# A nanobody on the helices and loops of a DUF1273 protein

The surface this nanobody covers is a patchwork of helices and loops, studded with arginines, aromatic rings and glycines. It belongs to a DUF1273 domain-containing protein from a Clostridiales bacterium.

Target sequence: MEPRLVCCFTGHRSIPYKNLRKLDALLTETICALAAGGVRVFRTGGAVGFDTLAALKVLELRDKLGIELELILPCRDQTRGWSSRDKKYYDYILSACDRYHYISDTYTRDCMLERDRKLVEGCVRCVAYCKKSTGGTAYTMYYALRKGVEVINLAESV

Starting nanobody: QVQLQESGGGLVQAGGSLRLSCAASGRTSDIDETAWFRQTPGKEREFVAAIFWGDDFTLYADSVKGRLTISRGNAKNTVSLQMNVLKPDDTAVYYCAAYDEDGYRDRFYWGQGTQVTVSS

Modelled complex:
Amino acid sequence: MEPRLVCCFTGHRSIPYKNLRKLDALLTETICALAAGGVRVFRTGGAVGFDTLAALKVLELRDKLGIELELILPCRDQTRGWSSRDKKYYDYILSACDRYHYISDTYTRDCMLERDRKLVEGCVRCVAYCKKSTGGTAYTMYYALRKGVEVINLAESV
Amino acid sequence: QVQLQESGGGLVQAGGSLRLSCAASGRTSDIDETAWFRQTPGKEREFVAAIFWGDDFTLYADSVKGRLTISRGNAKNTVSLQMNVLKPDDTAVYYCAAYDEDGYRDRFYWGQGTQVTVSS
Repeated sequence: MEPRLVCCFTGHRSIPYKNLRKLDALLTETICALAAGGVRVFRTGGAVGFDTLAALKVLELRDKLGIELELILPCRDQTRGWSSRDKKYYDYILSACDRYHYISDTYTRDCMLERDRKLVEGCVRCVAYCKKSTGGTAYTMYYALRKGVEVINLAESV
Repeated sequence: QVQLQESGGGLVQAGGSLRLSCAASGRTSDIDETAWFRQTPGKEREFVAAIFWGDDFTLYADSVKGRLTISRGNAKNTVSLQMNVLKPDDTAVYYCAAYDEDGYRDRFYWGQGTQVTVSS
């Protein structure tokens, strides 16, 4: 029984329209390369933007590559106040994923950062879309670096 | 719903020190990060340092590493920026910012700024 290799995703909630085709292609290439290298489990945090794009790509490639989508979610009411479109993507991803876990039943300040730490723990890779030195994406990416998790920041290539 | 007030700015000689403070009031339970930015006329705001409330994780711009230290202040809901070995290039308006990560939209709240002037 060998432990399965895990990769997490972290990224901004807004992606400029001009970058979408390039980022989508980079995600596909990156997921394929990681799967070829033995990664079987891919984690997302349930946020809009990059998390949603990455989750949908994992689901698209799941049967071809034999990979799985795992969600590490901050709280049950994560989508409170979201648009109908974003809620539809979230609901689809949640219904289609292989596993999901909630940090908390309700929103708390601590649940967001605890979700970010849990997202990284046990991973061999972190695929990021990070352009800033502030915010939860920066926190997660630099947390991964300090824990010795190799980071691939796609924002550098788009 | 969140108000930030900076203090501690002023005039100091090169090589000197200042301690800036940022006090948050209002709906502070939603804030998970406090940061300092600075701005000189005609330039964009520049990131200086950040601290995350959950575990005191800190980040620094390369330009200030080793000279500036962000930490929790002594008073409730305060953050300090200790500024040592100040240089004329550190002259700027320093802004405190608070970040509310609710999982959907980034929300920054900004203070009004405090002037730091370093004379040679």

Residues are numbered sequentially along each chain, without an antibody numbering scheme. Each trial mutates the template, the best nanobody so far, and is compared with it. All structures and outcomes here are computed, and none has been tested in the lab.

## The three CDRs across the target's face

What happens when p.Ala35His, p.Asp55Gly and p.Asp102Ser change all three binding loops at once? The binder's Asp55, in CDR2, forms a salt bridge with target Arg117 and both packs against and hydrogen-bonds to Tyr139. Ala35 (CDR1) and Asp102 (CDR3) only graze target Thr134 and Met112, respectively. Predicted binding is far weaker, and no reliable pose emerges. Losing the salt bridge is a plausible cause, though the mutations cannot be separated.

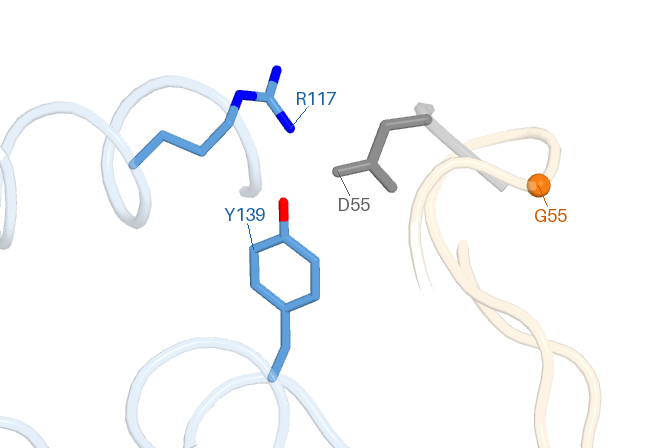
The p.Asp55Gly variant overlaid on the template's pose near target Arg117 and Tyr139, with the old side chain gray, the new one orange and the target blue. These views use one predicted model apiece and draw its polar contacts as dashes; only those that persist from model to model count as bonds in the text.

How does the binder respond to p.Glu33Asn, p.Gly103Tyr and p.Tyr104Gly? In CDR1, Glu33 rests on target Thr134 and hydrogen-bonds to the Gly135 backbone. In CDR3, Gly103 bonds through its backbone to target Arg13, while Tyr104 packs against Val48, Trp82 and Asp86 and hydrogen-bonds to Asp86 and the Ser83 backbone. The variant is predicted to bind worse, with its placement uncertain. A tyrosine one position earlier apparently cannot make up for the other changes.

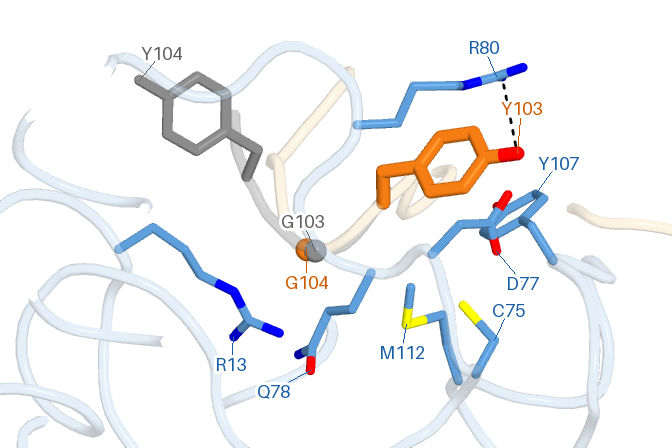
The p.Tyr104Gly and p.Gly103Tyr sites, with target Arg13, Gln78, Arg80 and Tyr107.

What do p.Phe52Tyr, p.Phe57Gly and p.Leu59Asp do to CDR2? Phe52 lies against target Leu113, Gly135 and Tyr139; Phe57 against Tyr139, Tyr142, Tyr143 and Arg146; and Leu59 against Tyr142. Predicted binding falls sharply, leaving no trustworthy pose. Removing a ring and adding a charge probably spoils the packing along this tyrosine-rich helix.

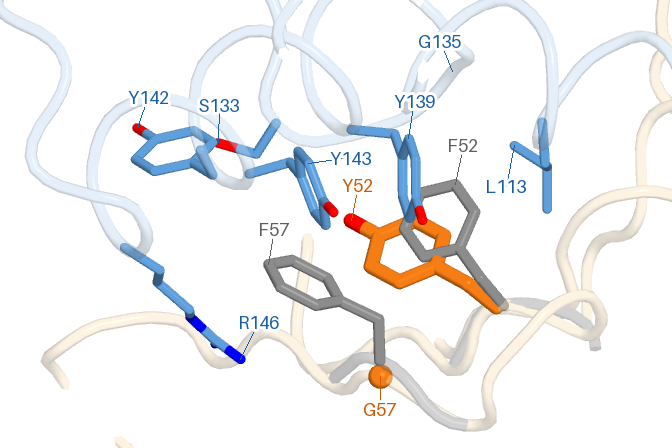
The p.Phe52Tyr and p.Phe57Gly variant overlaid on the template's pose, with target Leu113, Tyr139, Tyr142 and Tyr143.

## Around the target's Arg13, Arg109 and Thr134

What does p.Gly103Tyr do alone? The binder's glycine offers just its backbone hydrogen bond to target Arg13. Predicted binding is about the same. The new ring settles against target Arg80 and Tyr107, but that bond disappears, as does the packing of binder Tyr104 on target Asp86. Gains and losses may cancel, and the template keeps its glycine.

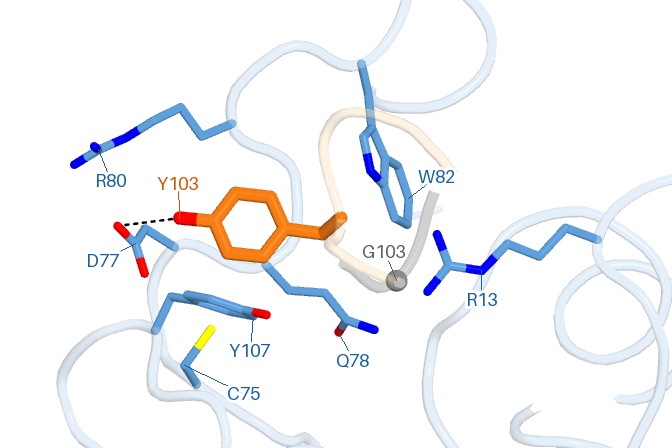
The p.Gly103Tyr site, with target Arg13, Arg80, Trp82 and Tyr107.

How do p.Glu33Asn, p.Ala35Ser and p.Gly54Asp fare together? Binder Glu33 engages target Thr134 and Gly135, while Ala35 brushes Thr134 and Gly54, in CDR2, brushes Leu113. The result is much weaker predicted binding and no dependable pose. The shorter Asn33 may fall short of Gly135, and Asp54 would put a charge beside a leucine.

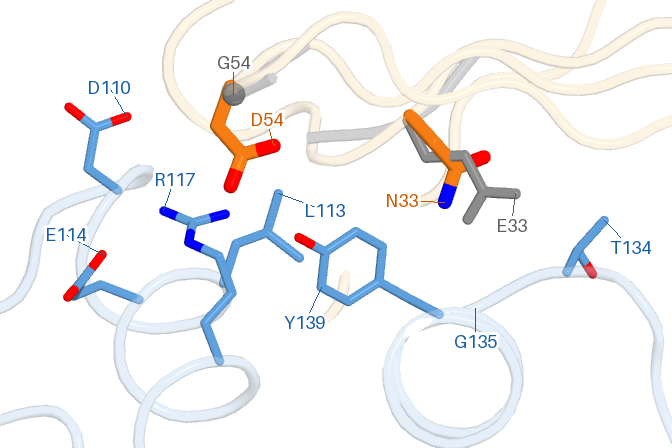
The p.Glu33Asn and p.Gly54Asp variant overlaid on the template's pose, with target Leu113, Thr134 and Gly135.

What about p.Ser29Tyr, p.Asp30Val and p.Thr58Ile? In CDR1, Ser29 and Asp30 lightly touch target Arg109, with Asp30 also near Tyr107. In CDR2, Thr58 bonds through its backbone to target Arg146. This design is predicted to bind far worse and cannot be placed with confidence. The contacts do not explain why, since isoleucine could make the same backbone bond.

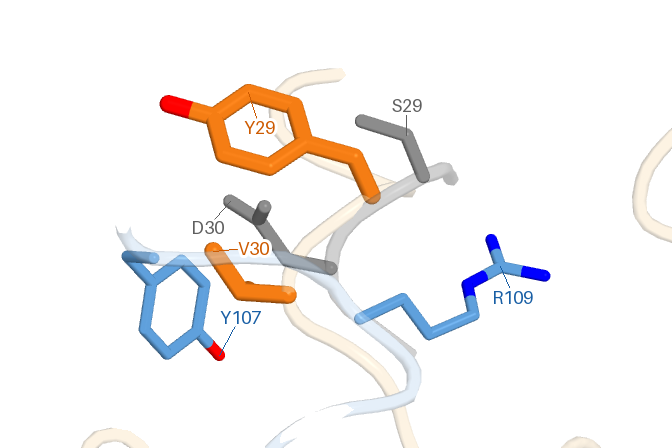
The p.Ser29Tyr and p.Asp30Val sites, with target Tyr107 and Arg109.

What follows from the charge reversal p.Glu101Lys in CDR3? Glu101 packs against target Arg13 and forms a salt bridge with it, alongside hydrogen bonds to Tyr107 and the Gly136 backbone. Predicted binding is far weaker, and the pose becomes uncertain. Lysine probably turns attraction to the arginine into repulsion.

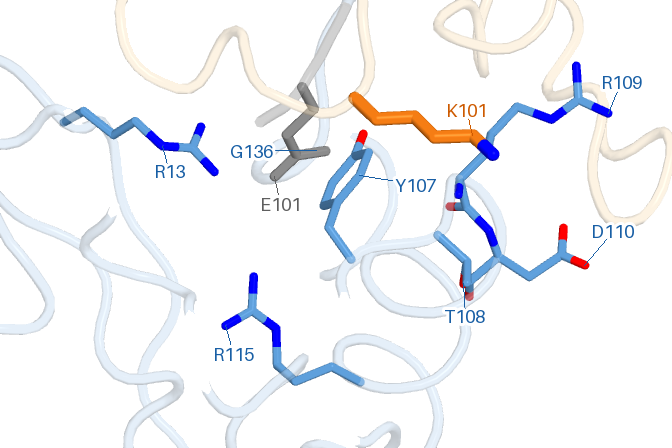
The p.Glu101Lys variant overlaid on the template's pose, with target Arg13, Tyr107 and Gly136.

What is the effect of replacing aromatic rings with p.Phe52Lys, p.Tyr104Asp and p.Phe108Leu? Binder Phe52 covers target Leu113, Gly135 and Tyr139, Tyr104 sits among Val48, Trp82 and Asp86, and Phe108, in CDR3, skims Thr134. The variant is predicted to bind much worse, with no credible pose. Lysine seems ill suited to a hydrophobic patch, and the new aspartate could repel target Asp86.

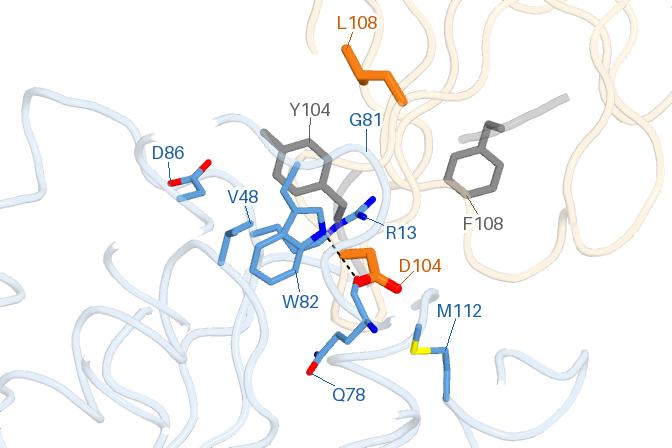
The p.Tyr104Asp and p.Phe108Leu sites, with target Val48, Trp82 and Asp86.

## Beside the target's Gly135 and Gly136

Does p.Tyr99Leu change anything? This CDR3 tyrosine makes only glancing contact with target Gly135. Predicted binding is far stronger, and the variant becomes the template. Leucine touches Gly135 just as lightly, but binder Glu101 now packs against that glycine. The smaller side chain may let CDR3 settle more comfortably, although the contacts explain little of so large a gain.

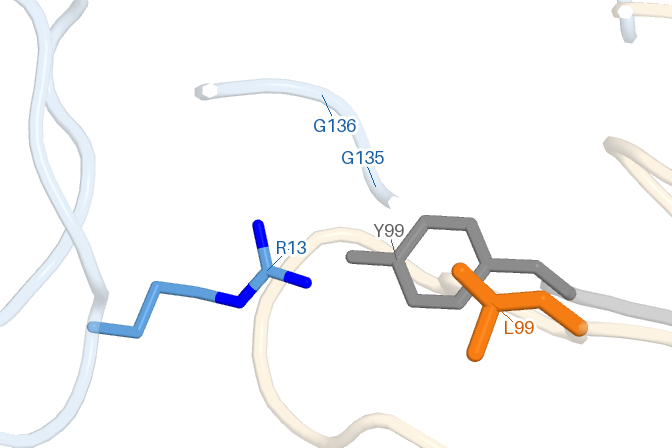
The p.Tyr99Leu site, with target Arg13, Gly135 and Gly136.

How does this template take p.Glu33Met, p.Gly54Tyr and p.Leu99Pro? Its Glu33 holds target Thr134 and Gly135, Gly54 grazes Asp110 and Leu113, and Leu99 grazes Gly135. Predicted binding drops steeply, and no convincing pose remains. Methionine cannot reproduce glutamate's hydrogen bond, tyrosine may crowd the interface, and proline could distort CDR3.

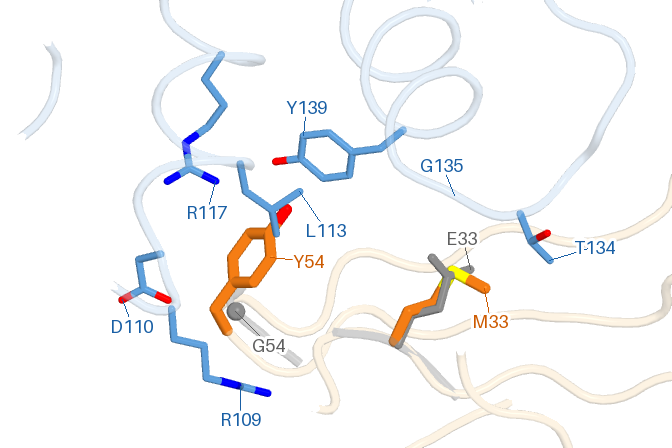
The p.Gly54Tyr and p.Glu33Met variant overlaid on the template's pose, with target Asp110, Leu113, Thr134 and Gly135.

What if the acid is shortened with p.Glu101Asp? Binder Glu101 now pairs with target Arg13, packs on Gly135 and hydrogen-bonds to the Gly136 backbone. Predicted binding hardly moves, so glutamate stays. Aspartate gives up the glycine contacts but keeps the salt bridge and bonds through its backbone to target Tyr107. Set beside the lysine result, this suggests that charge matters more here than length.

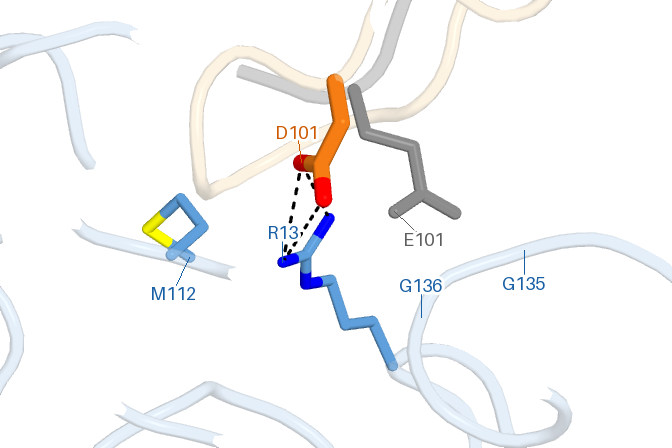
The p.Glu101Asp site, with target Arg13, Gly135 and Gly136.

## The target's Trp82 loop and the Arg109 flank

What comes of p.Trp53Gln, p.Leu59Met and p.Tyr104His? In CDR2, Trp53 leans on target Arg109 and Leu59 on Ala138 and Tyr142, while Tyr104 occupies its site by Trp82 and Asp86. The design is predicted to bind worse. Met59 preserves leucine's contacts, but Gln53 finds no lasting partner and His104 only skims target Arg80, Gly81 and Trp82. Binder Asp30 and Asp100 gain salt bridges to target Arg109, apparently too little to offset the loss of the larger rings.

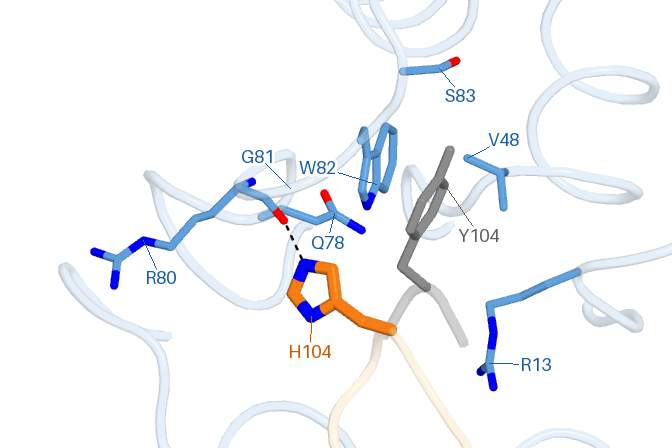
The p.Tyr104His site, with target Arg80, Gly81, Trp82 and Ser83.

What does a branched side chain do in p.Gly103Ile? In this template, Gly103 lies loosely against target Arg13, Trp82 and Met112. Predicted binding is essentially unchanged, and glycine is retained. Isoleucine packs on target Gly81 and Trp82, and binder Asp106 gains a salt bridge to Lys132, but binder Phe57 loses its packing on Tyr142. Again, the changes may balance out.

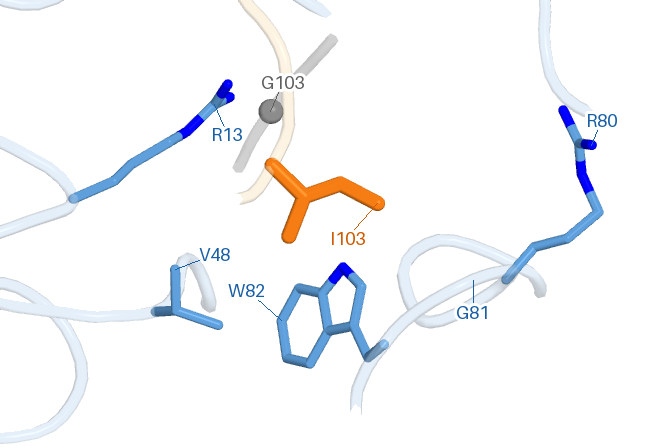
The p.Gly103Ile site, with the old binder overlaid on the new pose beside target Arg13, Gly81 and Trp82.

What happens when p.Asp30Asn, p.Asp32Ile and p.Asp106Glu replace three aspartates? In CDR1, Asp30 has no consistent contact and Asp32 just reaches target Arg109. In CDR3, Asp106 forms a salt bridge with target Arg13. This variant is predicted to bind better and takes over as the template.

Ile32 packs against target Arg109 and Leu113, Asn30 brushes Tyr107 and Arg109, and Glu106 trades the salt bridge for a hydrogen bond to the Gly136 backbone. Binder Glu101 shifts from target Gly135 and Gly136 to Met112, while Leu99 closes onto Gly135. Isoleucine's hydrophobic packing is an appealing explanation, but no mutation here is tried alone.

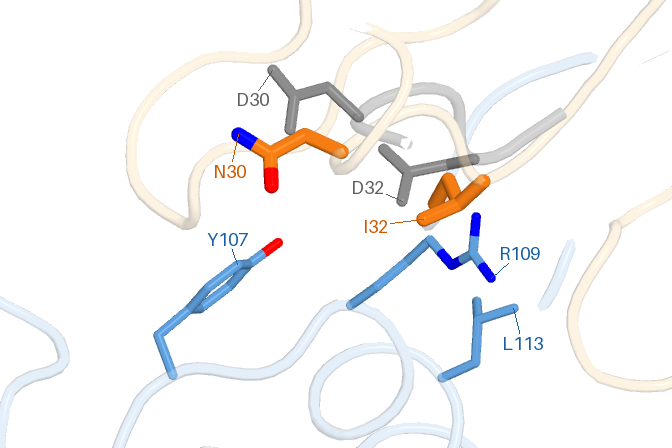
The p.Asp32Ile and p.Asp30Asn sites, with target Tyr107, Arg109 and Leu113.

## Between the target's helices and loops

Does the added hydroxyl of p.Phe52Tyr matter? Binder Phe52 rests on target Leu113, Gly135 and Tyr139. Predicted binding stays level, and the template keeps phenylalanine. Tyrosine retains that packing and adds a hydrogen bond to the Gly135 backbone, which may only repay the cost of taking the hydroxyl out of water. The earlier loss in CDR2 therefore more likely came from the mutations at 57 and 59.

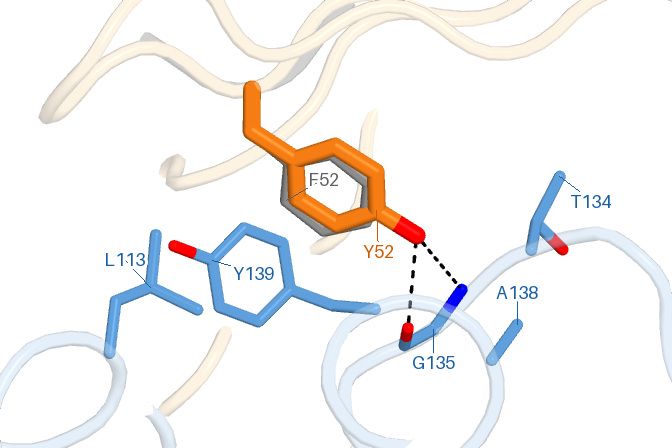
The p.Phe52Tyr site, with target Leu113, Gly135 and Tyr139.

What does p.Tyr104Gly do by itself? The binder's tyrosine packs against target Val48, Gly81, Trp82 and Asp86, and hydrogen-bonds to Ser83 and Asp86. Without it, predicted binding is weaker. Glycine makes only faint contact with target Arg13, Val48 and Trp82, and binder Leu99 and Glu101 lose contacts too. The ring seems both to fill its own site and to steady CDR3.

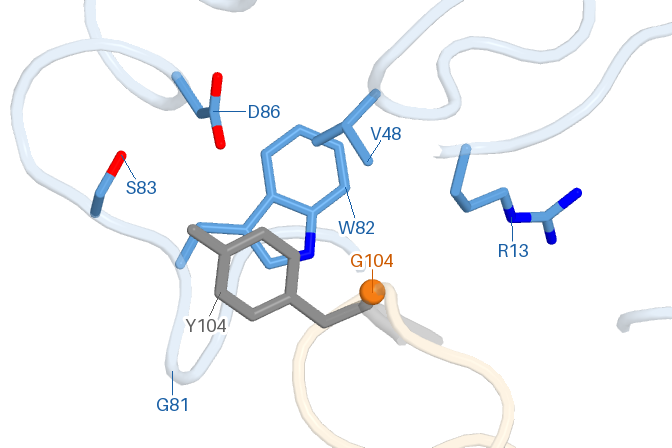
The p.Tyr104Gly site, with target Val48, Trp82, Ser83 and Asp86.

And p.Glu33Asn on its own? Binder Glu33 still lies on target Thr134 and bonds to the Gly135 backbone. The variant is predicted to bind far worse. Asparagine hydrogen-bonds to Thr134 instead, while binder Ile32 comes away from target Arg109 and Leu113, and Glu101 from Met112. Glutamate's reach and charge probably help seat the neighboring loops, consistent with the losses in every variant that replaces it.

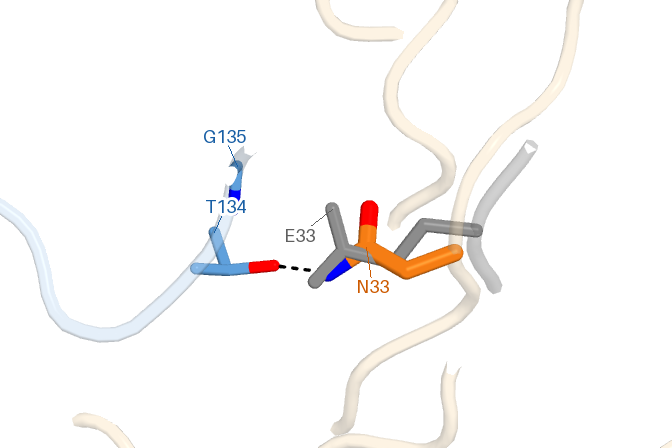
The p.Glu33Asn site, with target Thr134 and Gly135.

How does p.Gly103Tyr behave in this template? Gly103 sits in light contact with target Arg13, Gln78, Trp82, Tyr107 and Met112. This time predicted binding is weaker. The ring packs on target Pro74 and Met112, and binder Glu101 and Glu106 gain contacts. However, binder Ile32 leaves target Leu113, Glu101 loses its bond to Tyr107, and Tyr104 leaves Gly81. Bulk that the starting design tolerated seems to disturb this arrangement.

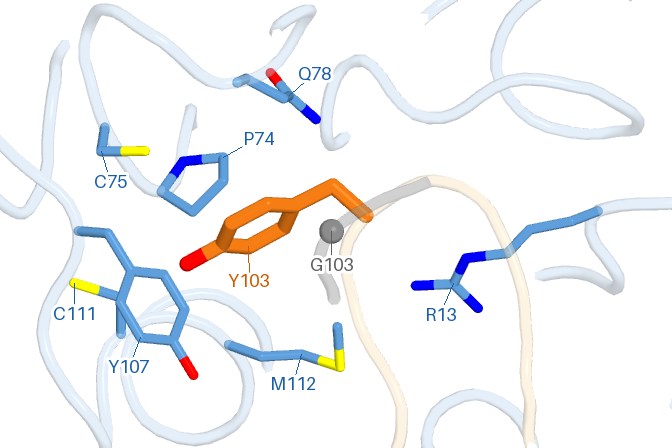
The p.Gly103Tyr site, with target Arg13, Pro74, Tyr107 and Met112.

## The interface as a whole

The best design carries p.Tyr99Leu together with p.Asp30Asn, p.Asp32Ile and p.Asp106Glu. It is predicted to bind far better than the starting nanobody, and its interface is modelled with confidence.

Final nanobody: QVQLQESGGGLVQAGGSLRLSCAASGRTSNIIETAWFRQTPGKEREFVAAIFWGDDFTLYADSVKGRLTISRGNAKNTVSLQMNVLKPDDTAVYYCAALDEDGYRERFYWGQGTQVTVSS

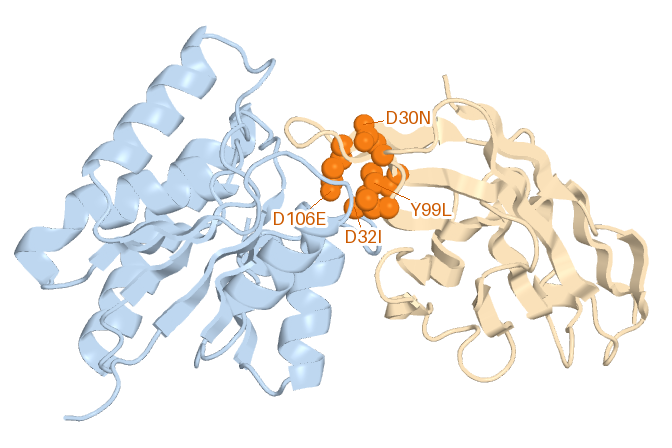
The final complex, with the target pale blue, the binder pale orange and the side chains that differ from the start shown as orange spheres.

What does this target want from a binder? The predictions favor glutamate at binder position 33, reaching the target's Gly135 backbone, and either acid at 101, facing Arg13. They favor tyrosine at 104, packing on target Trp82 and bonding to Ser83 and Asp86, and leucine over tyrosine at 99. Position 52 takes phenylalanine or tyrosine against target Leu113 and Tyr139.

Other preferences rest on combined mutations and are less certain: isoleucine at 32 against target Leu113, aspartate at 55 for Arg117, and Phe57 and Leu59 along the tyrosine-rich helix. The binder's framework residues Phe37 and Phe47 also pack on target Thr134, but are never varied.

The predictions argue against a positive charge at 101, a shorter neutral side chain at 33 and removing the ring at 104. They also offer no reward for bulk at 103, where glycine is enough and each new contact comes with a loss elsewhere.